# Shaping a minibinder for a carboxymuconolactone decarboxylase-like protein

The target is a carboxymuconolactone decarboxylase-like domain-containing protein from leotiomyceta.

Target sequence: MMYTPEYSTHTMRLNTEVLNLPGLEPSVTEVAILVTQGHFTGSFGGFLTYGRSRVAAKKGLLTKDQMQKITIGVKPEGLGDKENVTFDLAMKLVKGGEPLEQALWERANSILGRDQTLHVIQLVAFYSLQGITLNAGIIGTPEGESLWGF

Starting binder: MEAFREFQRKLAEAYDEDNVKEMVEVAKDFVEEHLPSSQEEADRLVEILEEIGLNEDNDDEIFELLLQAVAQMVVREQLLNGDSPRRRRRRRR

Computed backbone of the complex, before any changes:
């Protein structure tokens, strides 16, 4: 599993693209990313959630309780309709193994719109790629610090 | 690994202070000291960050990019050197 400069450059640029997908509300973006990162976090793999939860906390997008629940795959209280469907969509996508159910797709389209449903899917896909790669290594949260980056 | 954890801490401290230039320097210093095989990738990362703009308005994106890219460089270093995949000698001893 060797990176090349070209592979790394492409993933770096793709990262910029997914972080700048138009029309996503910041809280929707954070839910999609944190669900995905939480799924790929091993017992010491909290690095993925460390950085993103710090961003979400600094910007006041999600409470600490909400982020803690999202990263362990539990839907927290207090999310709006868009965040709720984003959570459900991201959870289904990271589980994988079968096509997305028509009913969930239709619900996501109704609440988020087609473009934003696609953008959530693209976020989940990219952060899954990164999560798989990072899980191949031994990456951890700084000793003595919160798993959640705040 | 201890060095990477210190990188995370220093990067997060700079991010908390909205100090984009310090975030970039923390990452450059870490790569120069610990990840010599990743210098070309680090140079490309800096080019991408300069295209974005090294200012407080972009601090979230810069933080994410630095964290993700450096973590991937660390994983590559671990896989190339951590498992110590010694060059296999022919097994006809």

All structures and binding outcomes here are predictions, and experiments might show otherwise.

## The central helix

Binder Gln72 hydrogen-bonds to target Gln130 and rests against Leu134. Does Q72F improve binding? No, predicted binding becomes far worse. The ring meets target Gln130, Thr133 and Leu134 but cannot supply the hydrogen bond, and binder Glu41 and Leu45 lose contacts. It is probably too bulky for this spot.

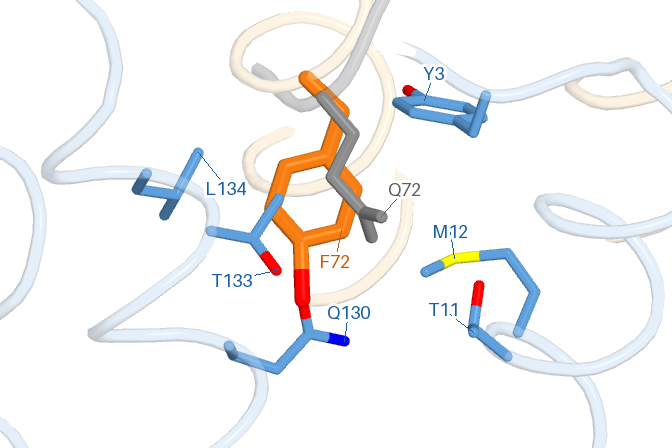
Q72F with target Gln130, Thr133 and Leu134, showing the old side chain in gray, the new in orange and target residues in blue. Dashes in these pictures mark polar contacts in a single prediction; the text follows the consensus of the predictions, so the two can differ.

Binder Tyr15 lies against target Arg54, Val55 and Lys58, while binder Glu51, Glu61 and Glu64 bond to target Arg13, Asn20, and Arg52 plus Tyr127, respectively. Do Y15E, E51D, E61V and E64H together compromise recognition? Yes, modelled recognition suffers. Glu15 gains salt bridges, but Asp51 and Val61 lose their partners, and His64 trades the Arg52 salt bridge for a hydrogen bond. The losses seem to outweigh the gains.

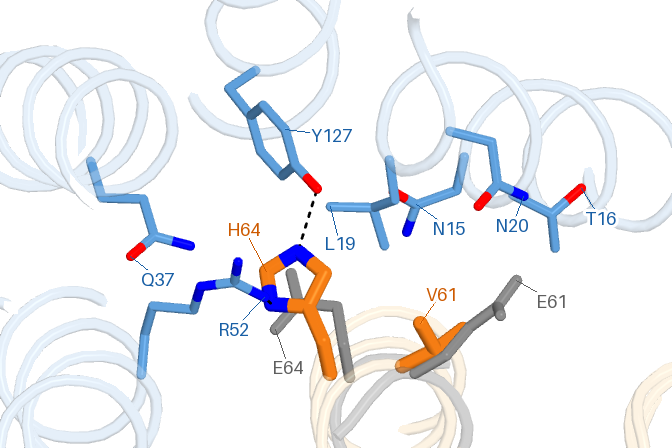
E64H and E61V with target Leu19, Asn20, Arg52 and Tyr127.

## Around the target's amino terminus

Binder Glu41 hydrogen-bonds to target Ser8. Would E41N loosen the binder's hold? Unlikely; the predicted hold stays about the same, and Glu41 remains. The shorter asparagine only grazes target Pro5, Ser8 and Met12, suggesting that the hydrogen bond contributes little.

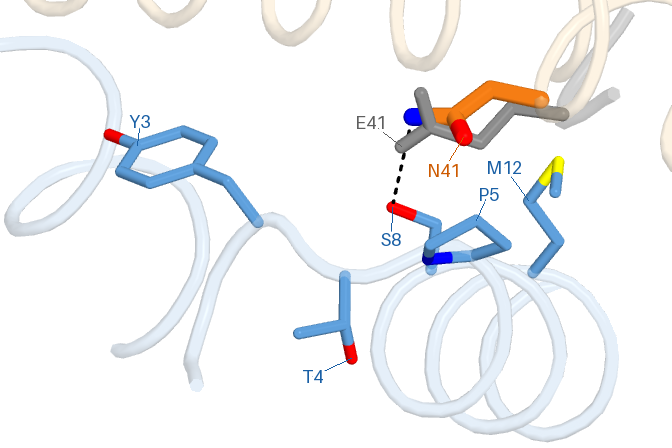
E41N with target Pro5, Ser8 and Met12.

Binder Leu80 touches target Met2. What is the binding outcome of L80V? No meaningful shift is predicted, so leucine stays. Valine touches target Met1 instead, perhaps exchanging one peripheral nonpolar contact for an equivalent one.

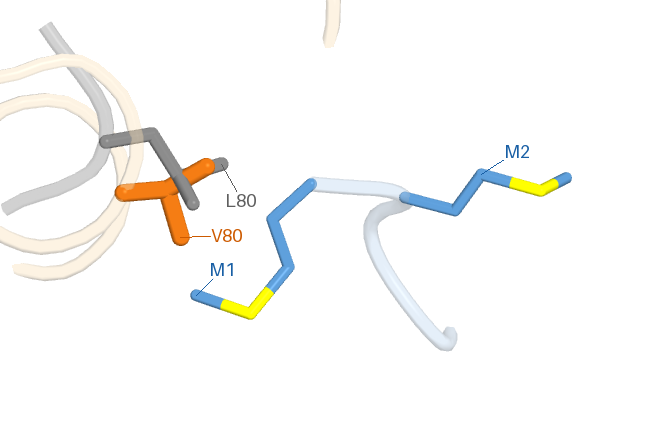
L80V with target Met1 and Met2.

## Across the helical face

Binder Asp16 and Glu51 form salt bridges with target Arg54 and Arg13. Binder Arg9 skims target Pro142, and binder Leu67 meets target Phe47. Would a candidate with R9Q, D16G, E51S and L67M outcompete the best design so far? No, it is predicted to lose badly. It cannot be placed reliably on the target, so contacts offer no explanation. Removing two acids and putting flexible glycine in a helix may both hurt.

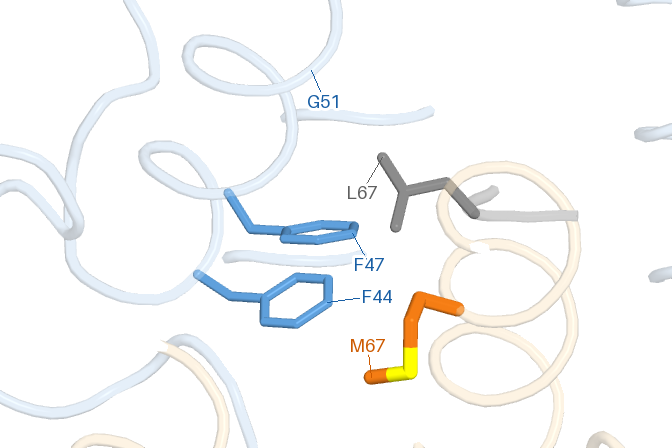
L67M with target Phe44, Phe47 and Gly51.

Binder Leu45 and Ile48 cover target Met12, binder Phe63 lies over target Gly51, Arg54 and Val55, and binder Arg9 remains marginal. Do R9Q, L45H, I48A and F63Y improve binding? No, computed binding is worse. Tyr63 keeps the ring's partners and Ala48 still reaches Met12, but Gln9 and His45 make no stable contact. Thinner nonpolar cover over Met12 is a plausible cause.

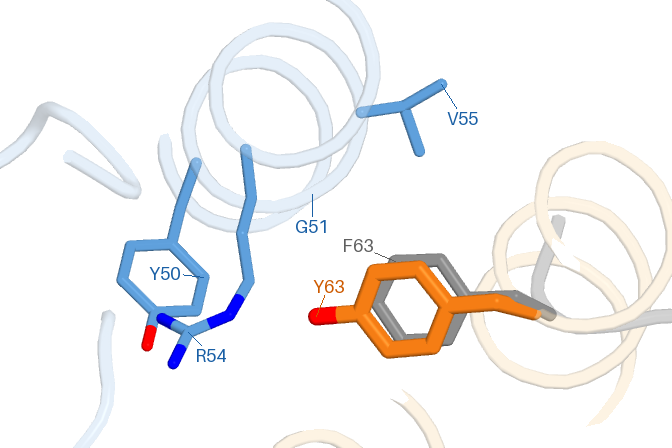
F63Y with target Gly51, Arg54 and Val55.

Binder Phe4 contacts target Phe47 and shares target Ile139 with binder Val74. Binder Leu65 meets target Asn15 and Thr16, and binder Gln72 bonds to target Gln130. Do F4L, L65F, Q72E and V74I compromise recognition? Yes, recognition is predicted to weaken. The binder shifts, bringing Phe65 to target Met12 and Glu72 to target Ser8. Ile74 retains Ile139, but Leu4 loses Phe47, which may loosen a hydrophobic anchor.

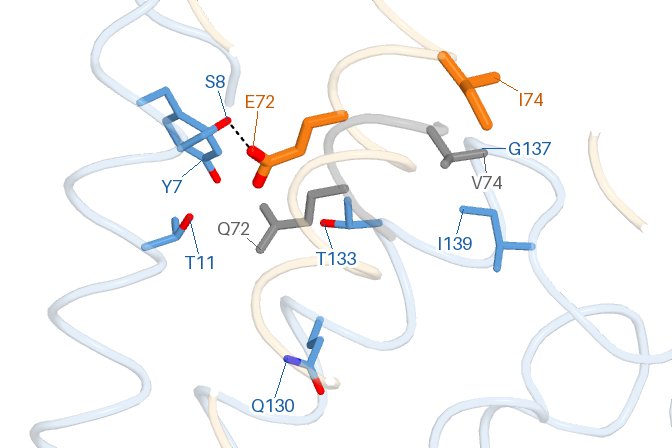
Q72E and V74I with target Ser8, Gln130, Gly137 and Ile139.

Binder Glu61 bonds to target Asn20, and binder Glu64 to target Arg52 and Tyr127. Binder Ala71 sits against target Phe47, while binder Leu79 brushes target Ala136. Would E61Y, E64Q, A71S and L79Q compromise the hold? Yes, the modelled hold is much weaker. On the target, Tyr61 finds Thr16 and Leu19, Ser71 finds Leu134, and Gln79 finds Met1. Neutral Gln64 gives up the salt bridge and Tyr127, and Phe47 loses cover; either could matter.

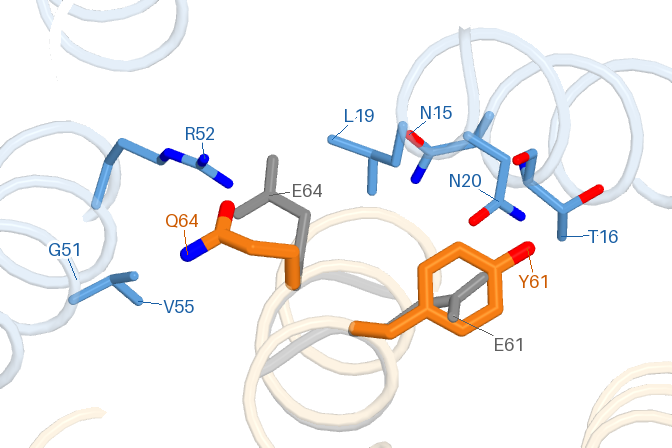
E64Q and E61Y with target Thr16, Leu19, Arg52 and Val55.

Consider again binder Gln72, against target Gln130 and Leu134. What is the outcome of Q72T? A predicted improvement, and this becomes the best design so far. Threonine only brushes target Gln130, Thr133 and Leu134, while binder Leu45 and Ile48 gain contact with target Thr9. A shorter side chain may let the surrounding helices settle more comfortably.

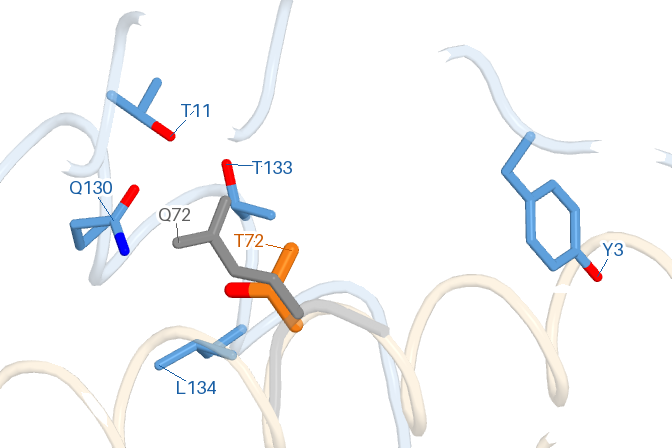
Q72T with target Gln130, Thr133 and Leu134.

## The target's Phe47 patch and polar rim

Binder Asp16 pairs with target Arg54, and binder Arg44 now pairs with target Glu6. Binder Glu40 has no regular partner, and binder Ala71 faces target Phe47. Would a candidate adding D16L, E40F, R44M and A71L outcompete the best design so far? No, it is expected to fall far behind. Leu16 and Phe40 reach target Lys58 and Pro5, but both salt bridges vanish. Leu71 meets target Leu48 and Leu134 rather than Phe47. The added nonpolar surface apparently fails to compensate.

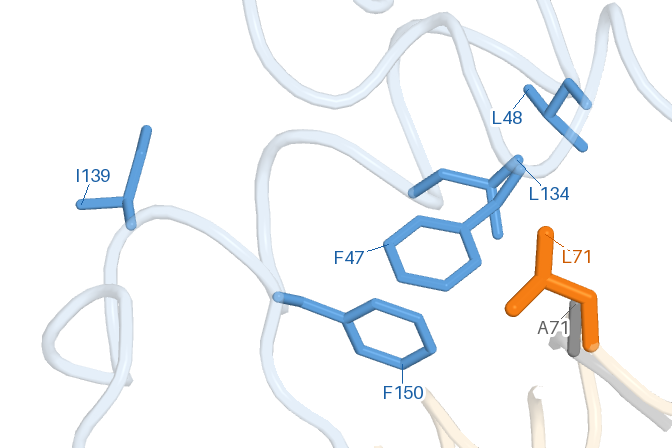
A71L with target Phe47, Leu48 and Leu134.

Binder Arg5 and Asp60 form salt bridges with target Glu145 and Lys59. Binder Glu41 bonds to target Ser8, and binder Glu77 has no lasting contact. Do R5K, E41P, D60Q and E77S improve binding? No, predicted binding drops sharply. Both bridges go, although Gln60 meets target Gly51 and Val55, and Ser77 bonds to target Tyr3. Pro41 may disturb its helix, but its effect is not isolated.

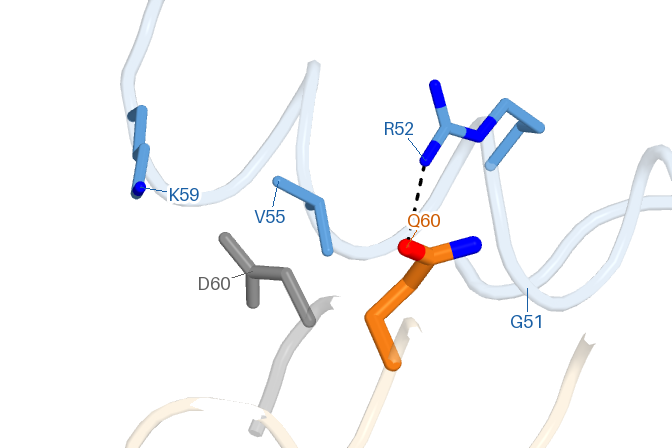
D60Q with target Gly51, Val55 and Lys59.

Binder Met1 grazes target Ile138, and binder Tyr15 spans target Arg54, Val55 and Lys58. Binder Ala71 still faces target Phe47, and binder Glu77 is unengaged. Do M1Q, Y15L, A71F and E77L compromise recognition? Yes, severely, according to the prediction. Leu15 keeps only Lys58, while Gln1 and Leu77 offer little. Phe71 reaches target Phe44, Leu48, Leu134, Leu147 and Trp148, yet the binder shifts. The ring may act as a wedge despite its many neighbours.

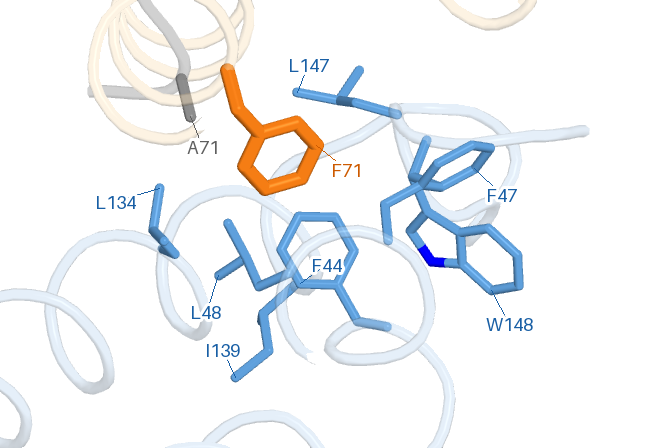
A71F with target Phe44, Phe47, Leu48, Leu134 and Trp148.

Binder Ser37 has no steady partner, and binder Arg44 contacts target Pro5 and Glu6. Binder Ile52 and Glu61 share target Thr16, with Glu61 also bonding to target Asn20. Would S37T, R44M, I52M and E61R weaken the hold? Yes, a large loss is predicted. Thr37's backbone bonds to target Tyr3 and Arg61 keeps Asn20, but Met44 cannot pair with Glu6, and both Met52 and Arg61 withdraw from Thr16. Those losses may be responsible.

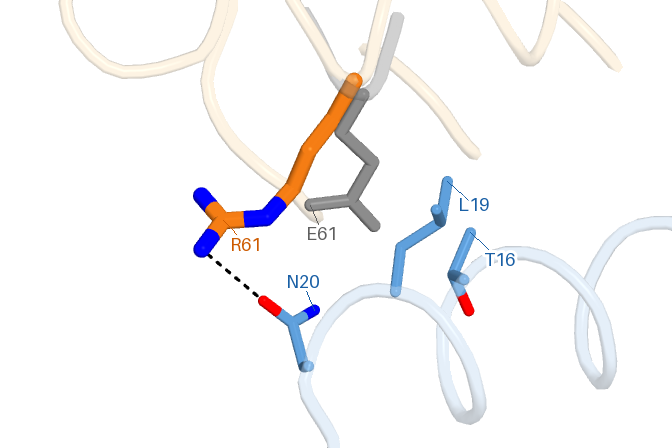
E61R with target Thr16, Leu19 and Asn20.

## From the target's Gly51 to its Tyr3

Binder Gln8 touches target Phe47, and binder Phe63 covers target Gly51, Arg54 and Val55. Binder Ala69 skims target Met12, and binder Arg76 leans on target Tyr3. What comes of Q8V, F63W, A69H and R76M? Modelled binding improves, and all four replacements carry forward. Val8 and Trp63 reach target Tyr50, and Trp63 hydrogen-bonds to the backbone of Gly51, whose lack of a side chain probably leaves room for the ring. His69 meets target Thr11 and Met12 and bonds to Asn15, while Met76 keeps Tyr3. Binder Thr72 also gains a bond to target Gln130. Packing combined with hydrogen bonding likely helps, though no single replacement can claim the credit.

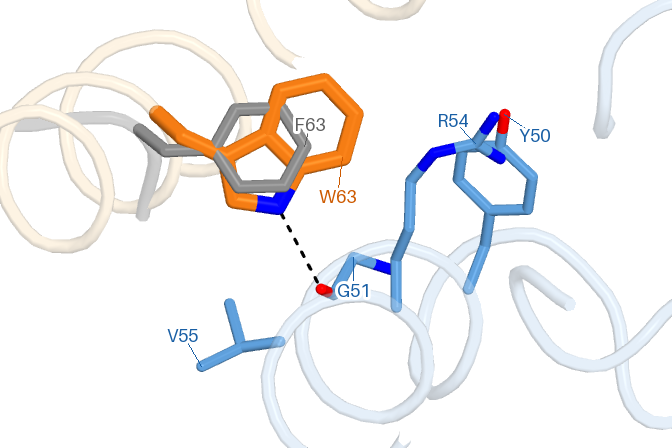
F63W with target Tyr50, Gly51 and Arg54.

Binder Ser38 and Ile52 lightly touch target Tyr3 and Thr16, respectively. Binder Glu41 lies against target Met2, Tyr3, Pro5 and Ser8, and binder Asp60 pairs with target Lys59. Would a candidate with S38Y, E41Q, I52V and D60T outcompete the best design so far? Yes, it is predicted to, and these replacements are kept. Tyr38 settles against target Met1 and Tyr3, and Gln41 bonds to Tyr3's backbone. Val52 stays marginal, and Thr60 touches target Val55 and Lys59 without a salt bridge. A closer fit to the target's amino terminus may explain the gain.

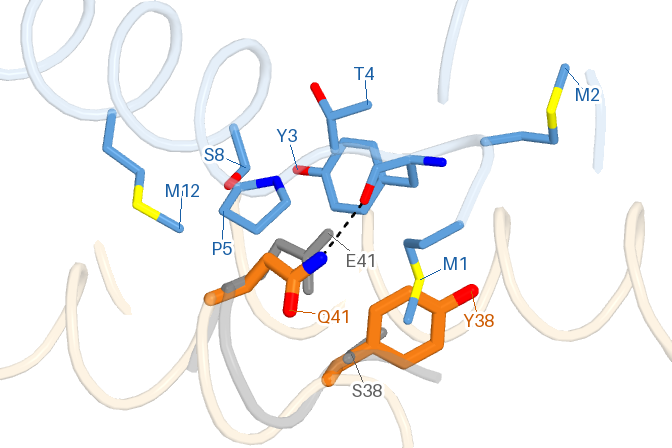
E41Q and S38Y with target Met1, Tyr3, Pro5 and Ser8.

## The whole interface

The best design overall combines Q8V, S38Y, E41Q, I52V, D60T, F63W, A69H, Q72T and R76M, and is predicted to bind far better than the start.

Final binder: MEAFREFVRKLAEAYDEDNVKEMVEVAKDFVEEHLPSYQEQADRLVEILEEVGLNEDNDTEIWELLLQHVATMVVMEQLLNGDSPRRRRRRRR

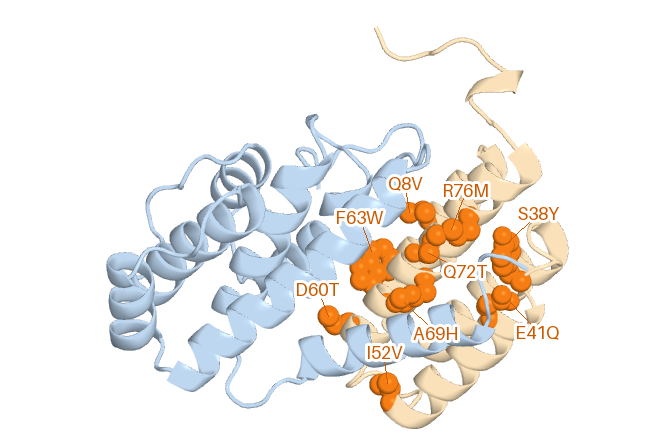
The final complex, with the target pale blue, the binder pale orange and side chains that differ from the start as orange spheres.

What does this target want from a binder? The predictions favor nonpolar cover for target Phe47 and Ile139, from binder Phe4, Leu67, Val74 and Val75, and for target Met12, from binder Leu45 and Ile48. Around these patches they favor keeping binder Tyr15, Asp16, Arg44, Glu51, Glu61 and Glu64, although these were replaced only in groups.

The clearest preference is for compact threonine at binder position 72. Grouped replacements also support tryptophan at 63 and histidine at 69, which both pack and hydrogen-bond, and an aromatic at 38 with an amide at 41 beside target Tyr3. The predictions disfavor a bulky ring at binder position 72 and, less directly, anything larger than alanine at 71 or new glycine and proline in the contacting helices.